# Fitting two helices around a methionine

A loop methionine sits at the heart of this site on a DUF5666 domain-containing protein, with cysteines beside it and glutamates on both flanks. A 63-residue minibinder meets it with its third and fourth helices. Every structure and binding outcome here comes from computational prediction rather than measurement.

Target: MKKFTGIMLLLALAAAIASAGDSEKSNSQTQTINGYLVDVACARENSTHPEPGFAAKHSKNCLQMAECAQTGYAILTDENKIIKLDKQSNETAKSVIASSDKKDNFKVTATGVLNGDTFSAQSLKLQ

Starting binder: GEFEELLRAAPNEELRREVREARRENGSDRLREAFDRLVRQARQQGQEELAGQAIRSFRRLAA

Predicted starting complex, target first:
């Protein structure tokens, strides 16, 4: 009688503690970003030498030039913000670019977490 | 035009020739590699404006 009652009470307390620990939701807030995939080097060049249709015309050949790719990738949003990808997301972007037969117009939808000014993509897909 | 100005500013004659030859092939991996080398050498020589000109020129020439 007395030995089984103590066990049931401990299980109830454990469940309550698990519920209270669920506040991490604010640290894992997922965002969806839409825009054009660009490399950081070309985005910088466009900031100082703007060209019409830059983002849509940014080609696979430009995205794969080594001196551009080594600067990392970013998403140029519909609001003209430049959001850099983190190191792992840059590798995902390289795969998306390489596996596509598109010549340009690398419009993407990215879902993930923004850590300061750098985006960690959980999903990165061509539209 | 800008392409001829870019070639005049290029670091050496071998690179100028390679960029011209790659342009005749238009849209090839050779064009990307030639411009990649031009940008790299310009940066190594501290010529950031030349590197930018090369990037912009390649963007206009690439299919």
């Amino acid at each position: 009688m007395k030995k089984f009652t103590g066990i049931m009470l401990l299980l109830a307390l454990a469940a309550a503690i698990a519920s209270a620990g669920d506040s991490e939701k604010s640290n894992s807030q997922t965002q969806t970003i839409n825009g054009y995939l660009v490399d950081v080097a070309c985005a910088r060049e466009n900031s100082t030498h703007p060209e019409p249709g830059f983002a849509a015309k940014h080609s696979k050949n430009c995205l794969q030039m080594a001196e551009c790719a080594q600067t990392g990738y970013a998403i140029l949003t519909d609001e003209n913000k430049i959001i850099k990808l983190d190191k792992q997301s840059n590798e995902t972007a390289k795969s998306v670019i390489a596996s596509s037969d598109k010549k340009d117009n690398f419009k993407v939808t990215a879902t993930g977490v923004l850590n300061g000014d750098t985006f960690s993509a959980q999903s990165l897909k061509l539209q | 035009g800008e392409f001829e100005e870019l070639l005049r500013a290029a670091p050496n004659e071998e690179l100028r020739r390679e960029v011209r030859e790659a342009r005749r092939e238009n849209g090839s991996d050779r064009l990307r590699e030639a411009f990649d080398r031009l940008v790299r050498q310009a940066r190594q020589q501290g010529q950031e404006e030349l590197a930018g000109q090369a990037i912009r020129s390649f963007r206009r020439l690439a299919a």

On binder helix 3, R32 and D36 lie against that methionine, M65, while V39, R40 and R43 gather around target E67. On helix 4, F58 covers target N61, C62 and M65, and R56, R59 and R60 pair with target E45 or E51. Each round mutates the best binder so far, the parent.

## The surface around target M65

Round 1 introduces S28→D, R32→K and I55→L, which together are predicted to raise binding. D28 hydrogen-bonds to target N61, where serine had no steady contact. K32 keeps target M65 but gives up N61 and Q64, and L55 trades packing against target E45 and C68 for glancing contacts. No single mutation can take the credit, and all three enter the parent.

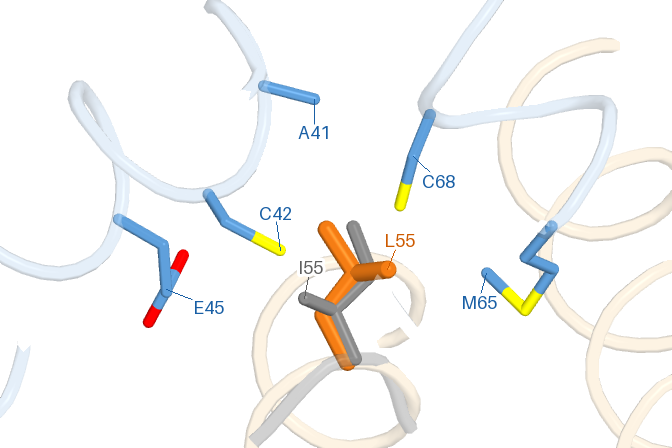
Binder I55→L beside target C42, E45, M65 and C68, with the old side chain gray, the new one orange and target residues blue. The close-ups each come from a single predicted structure, whose polar contacts are dashed; the text counts only contacts that most of the models share.

If R43→K, F58→L and R59→P are made, as in round 2, the binder is expected to bind far worse, and it has no reliable placement. The original residues engage target E67, M65 and E51, respectively. Proline may also distort helix 4, though its effect is not isolated.

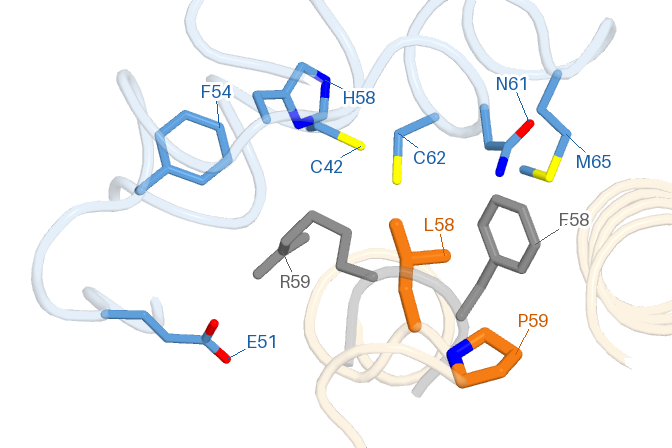
R59→P and F58→L laid onto the parent's pose, near target E51, F54, C62 and M65.

In round 3, predicted binding by the D36→R, R56→Q, F58→Y variant trails the parent's by a wide margin, with no convincing pose. Arginine cannot accept the hydrogen bonds D36 likely takes from the target backbone, and glutamine cannot keep the salt bridge to target E45. Either loss could matter.

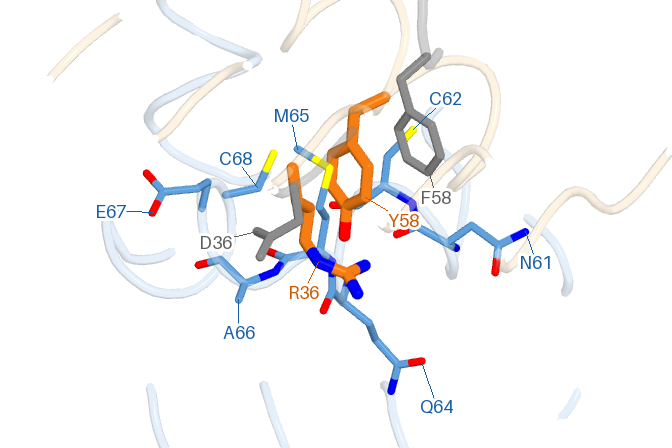
D36→R and F58→Y laid onto the parent's pose, near target N61, M65, A66 and E67.

With G1→D, R43→V and F58→Y in round 4, modelled binding goes down. Position 1 makes no steady target contact, and tyrosine keeps the partners of F58, though D28 packs less against target N61. Valine only grazes target E67, so losing the salt bridge and backbone hydrogen bond of R43 seems the likeliest cause.

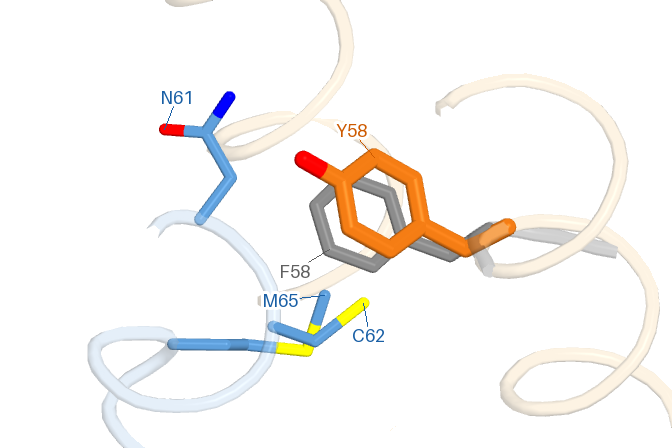
F58→Y against target N61, C62 and M65.

Carrying D36→E and E49→Q, the modelled complex of round 5 appears less stable than the parent. E36 still hydrogen-bonds to the backbone of target A66 but loses that of E67, suggesting that length matters even when charge is kept. Binder position 49 also loses a faint contact with target H49, so the blame may be shared.

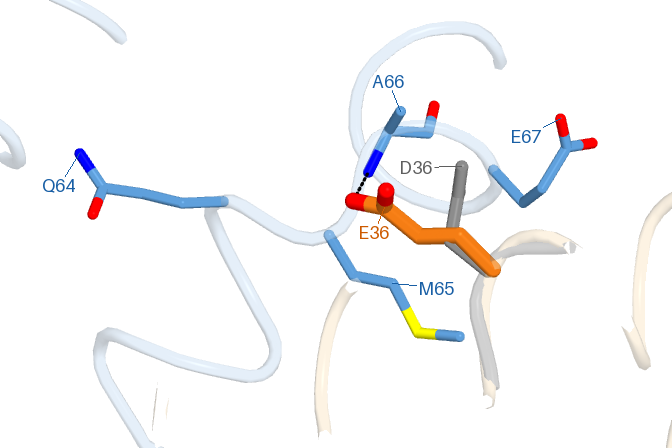
D36→E beside target M65, A66 and E67.

Round 6 evaluates D36→Y, R59→M and A62→S, and the result is predicted to be a much looser binder, of uncertain pose. It removes both the aspartate at the target backbone and a salt bridge to target E51. These are stronger suspects than binder A62, which only brushes target S59 and N61.

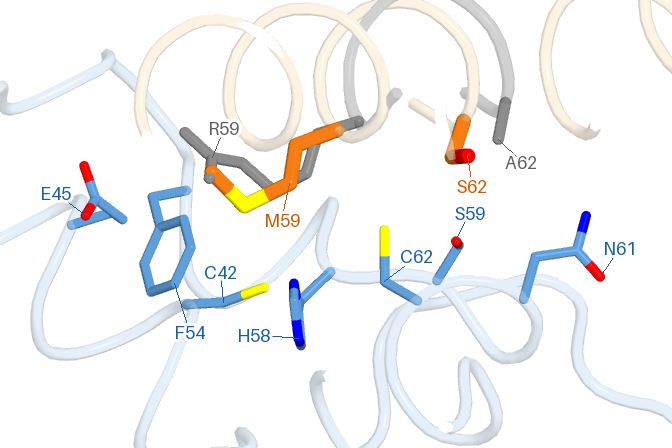
R59→M and A62→S near target C42, F54, S59 and N61.

Introducing F35→W, R43→K and F58→N in round 7 is predicted to lower binding sharply, leaving no trustworthy pose. Asparagine would strip the aromatic cover from target M65, tryptophan might crowd the same residue, and lysine may not reproduce arginine's hold on target E67.

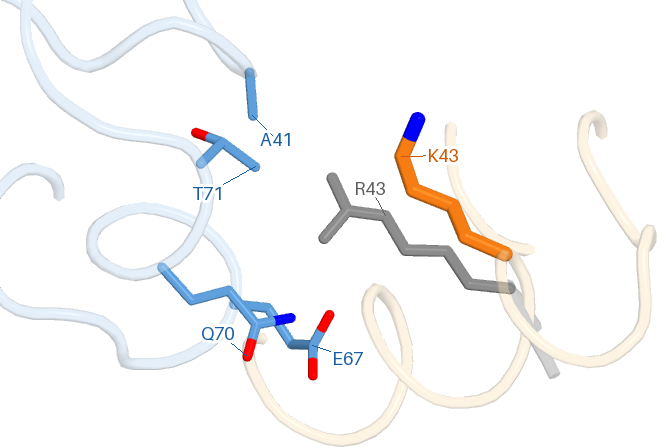
R43→K laid onto the parent's pose, near target A41, E67, Q70 and T71.

If F58→Y is made alone, in round 8, the binder is expected to bind about equally well. The ring still lies against target N61, C62 and M65, though D28 again loses its packing on N61. The hydroxyl seems tolerated, which points to the other mutations in rounds 3 and 4. The parent keeps F58.

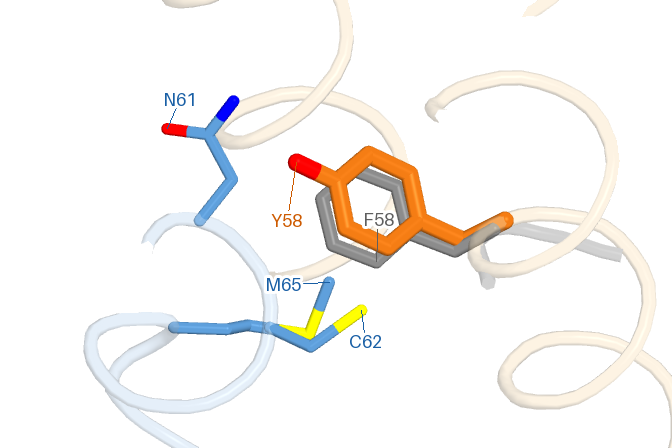
F58→Y with target N61, C62 and M65.

## Where the helices approach the target

In round 9, computed binding by the E49→S, L55→F variant falls far behind the parent's, and no dependable pose emerges. L55 lightly touches target A41, C42, M65 and C68, but light contact need not mean room for a ring. Crowding is plausible, although serine's part cannot be separated.

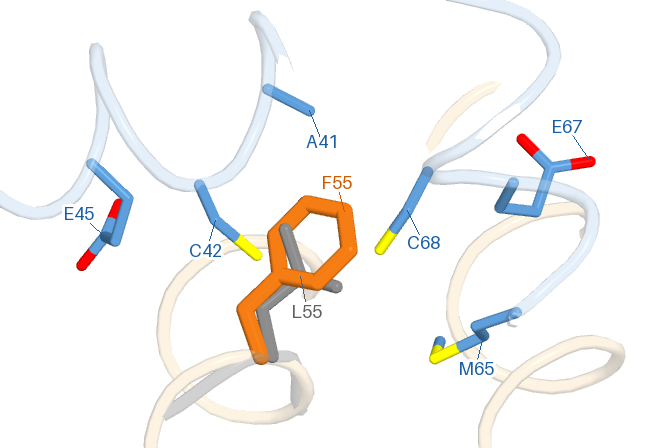
L55→F among target A41, C42, M65 and C68.

With K32→A, G52→R and F58→V in round 10, predicted binding drops steeply and the binder cannot be placed with confidence. Two side chains that cover target M65 shrink, while a long one replaces the glycine near target E45. Lost packing and added bulk could both contribute.

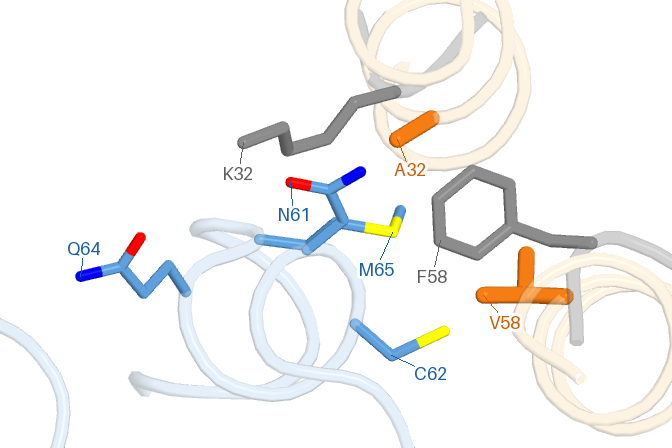
F58→V and K32→A near target N61, C62, Q64 and M65.

Carrying only D36→V, the round 11 complex is computed to be far less stable, with no settled pose. D36 sits close to target E67, so removing a like charge might look attractive. But it also hydrogen-bonds to the backbone of target A66 and E67, probably capping the start of their helix, and valine's side chain cannot do that.

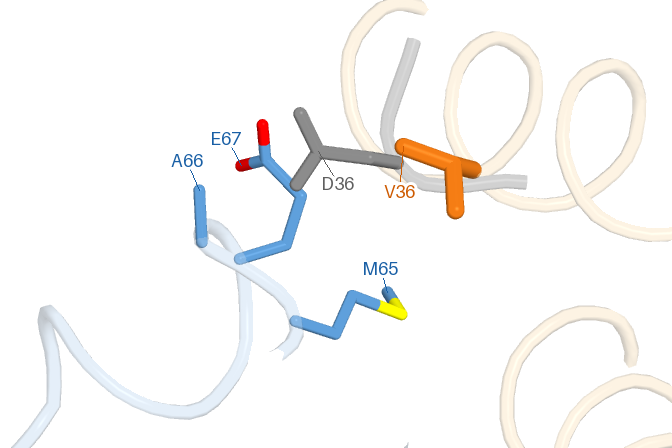
D36→V beside target M65, A66 and E67.

Round 12 tests D28→G, K32→I and D36→L, giving a far looser binder in the prediction and no credible pose. Leucine is about aspartate's size but cannot supply its hydrogen bonds, which fits the previous round. Losing D28's bond to target N61, or altering the packing on target M65, may add to the cost.

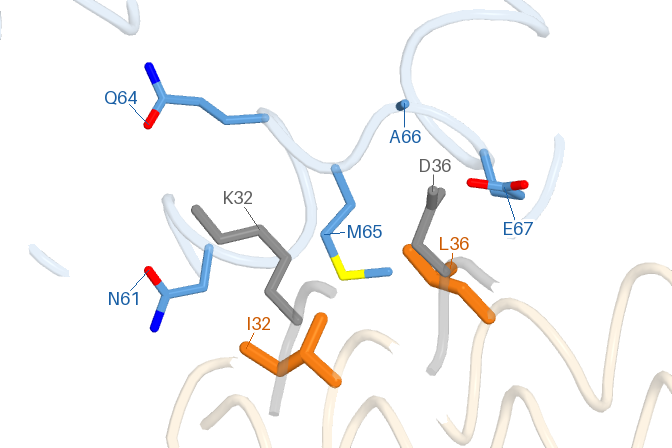
D36→L and K32→I near target N61, M65, A66 and E67.

## Helix 4 and the patch around target E45

Introducing R59→W in round 13 is predicted to raise binding. Arginine lies against target C42, F54 and C62 and forms a salt bridge with E51, whereas tryptophan spreads over target C42, E45, N46, E51 and F54. Its broad ring apparently repays the loss of that bridge and of a hydrogen bond from R56 to target H49. W59 joins the parent.

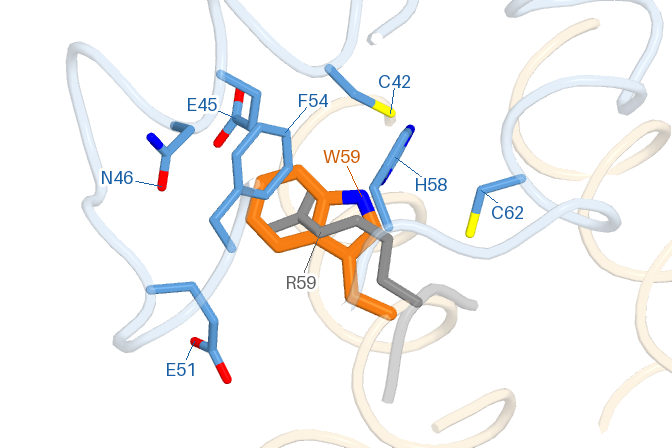
R59→W among target C42, E45, N46, E51 and F54.

If G52→A is made, in round 14, the binder is expected to bind far worse. Either residue only skims target E45, yet with alanine R56 no longer packs against target H49, nor W59 against target C42 and E45. The added methyl probably holds helix 4 slightly off the surface.

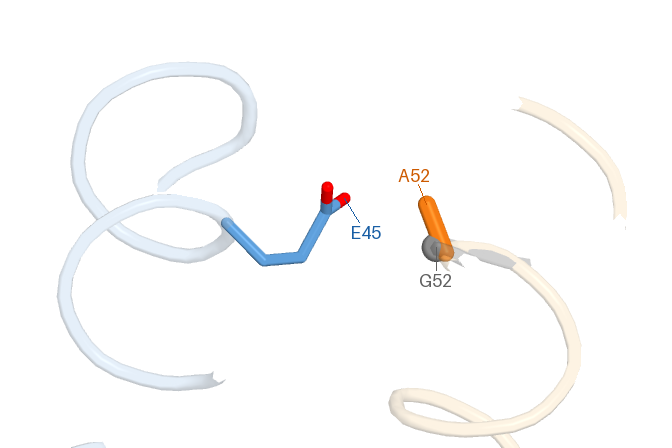
G52→A opposite target E45.

In round 15, modelled binding by the E49→I, R56→E, F58→A variant lags far behind the parent's, without a reliable pose. E56 would face target E45 with a like charge, and alanine removes the ring from target M65. Both seem costlier than disturbing the faint contact between binder E49 and target H49.

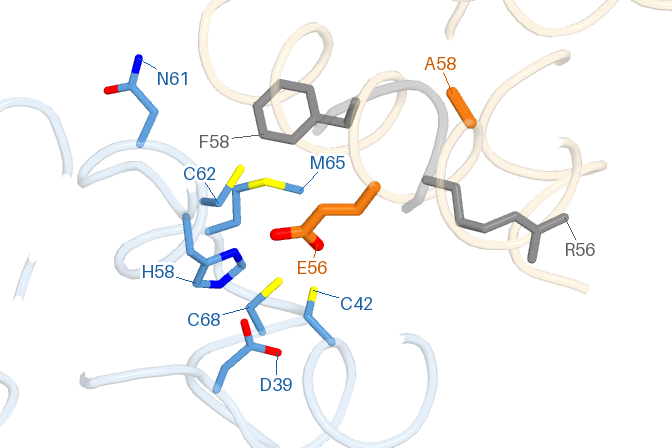
R56→E and F58→A with target C42, N61, C62 and M65.

With R56→D alone in round 16, predicted binding plunges and the pose becomes uncertain. R56 lies along target E45 and H49 and forms a salt bridge with E45. Aspartate is shorter and oppositely charged, so it probably sacrifices the packing while turning attraction into repulsion.

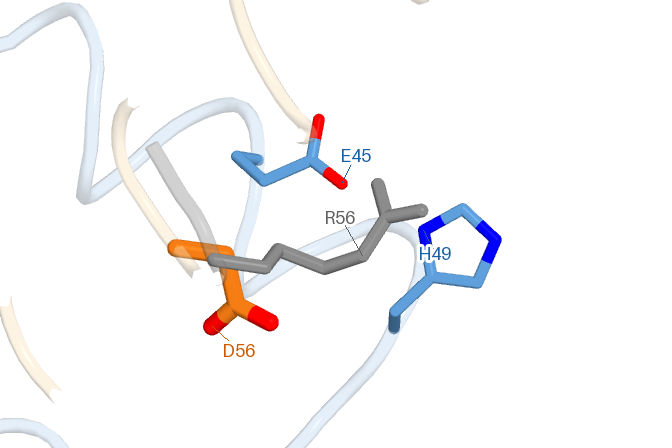
R56→D near target E45 and H49.

## Helix 3 from target N61 to E67

Carrying K32→R, the modelled complex of round 17 appears about as stable as the parent. Lysine by now rests against target N61 and M65. Arginine adds target Q64 and a hydrogen bond to N61, and D28 gains a backbone hydrogen bond to N61 too. These extra contacts bring no evident gain, and K32 stays.

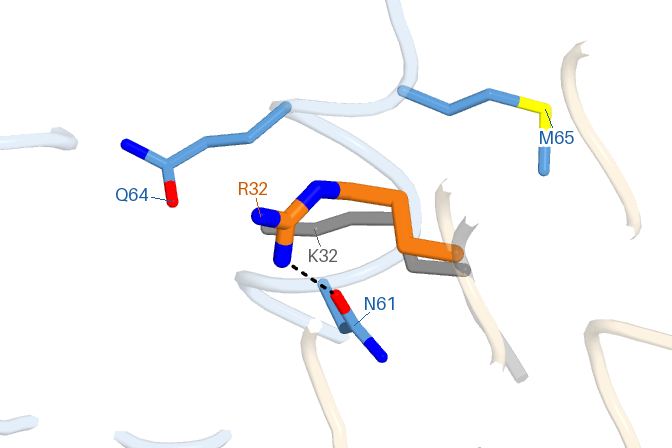
K32→R beside target N61, Q64 and M65.

Round 18 evaluates V39→I and Q41→L, and the resulting binder is predicted to be tighter than the parent. Isoleucine keeps valine's contact with target E67 and also reaches M65, a plausible hydrophobic gain. Position 41 has no steady target contact before or after, though leucine could help the binder's own fold. Both are carried forward.

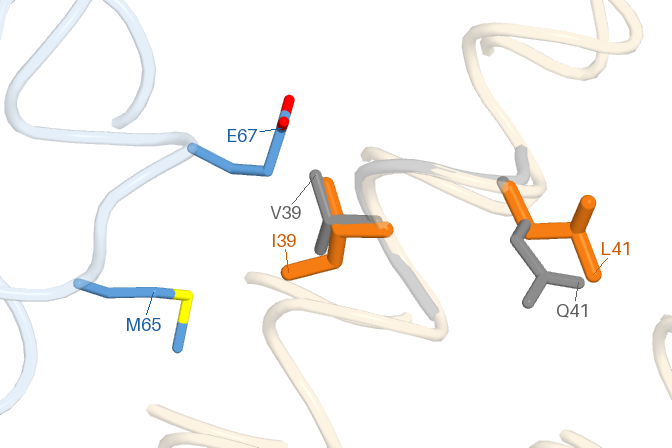
V39→I and Q41→L with target M65 and E67.

Introducing R40→H in round 19 is predicted to leave binding essentially intact. Histidine still lies against target E67 and replaces the salt bridge with a hydrogen bond. That may suffice because R43 still supplies a positive charge there. The parent keeps R40.

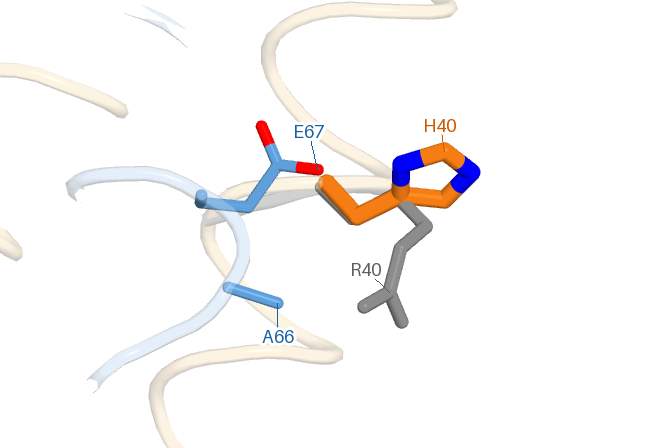
R40→H beside target A66 and E67.

## The interface as a whole

The best design is that of round 18, predicted to bind far better than the start and with a confidently modelled interface. It carries S28→D, R32→K, V39→I, Q41→L, I55→L and R59→W.

Final binder: GEFEELLRAAPNEELRREVREARRENGDDRLKEAFDRLIRLARQQGQEELAGQALRSFWRLAA

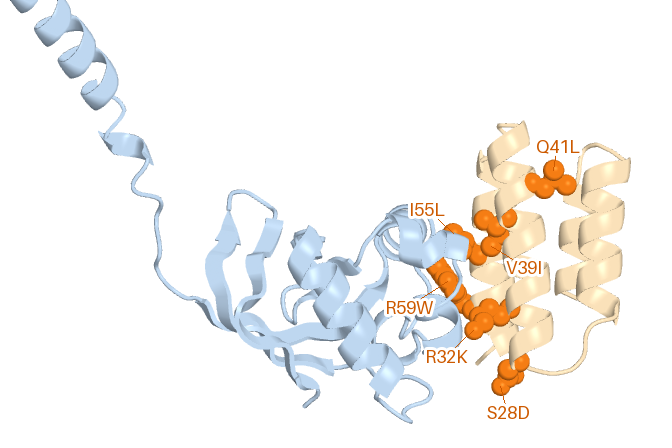
The final complex, with the target pale blue, the binder pale orange and side chains that differ from the start as orange spheres.

On binder helix 3, the predictions favor aspartate at 36 to hydrogen-bond with the backbone of target A66 and E67, despite the nearby negative charge. They favor arginine at 43 and isoleucine at 39, though neither is tested alone. Position 40 accepts arginine or histidine against target E67, and position 32 accepts lysine or arginine along target M65.

On helix 4, they favor phenylalanine or tyrosine at 58 over target M65, tryptophan at 59 over target C42 and F54, and arginine at 56 opposite target E45. R60 pairs with target E51 but is never varied. Position 52 does better as glycine, and leucine is accommodated at 55. The clearest things to avoid are a nonpolar replacement at 36, an acid at 56 and even a methyl at 52. A ring at 55 and a nonaromatic residue at 58 also look unfavorable, though that evidence comes only from combined mutations.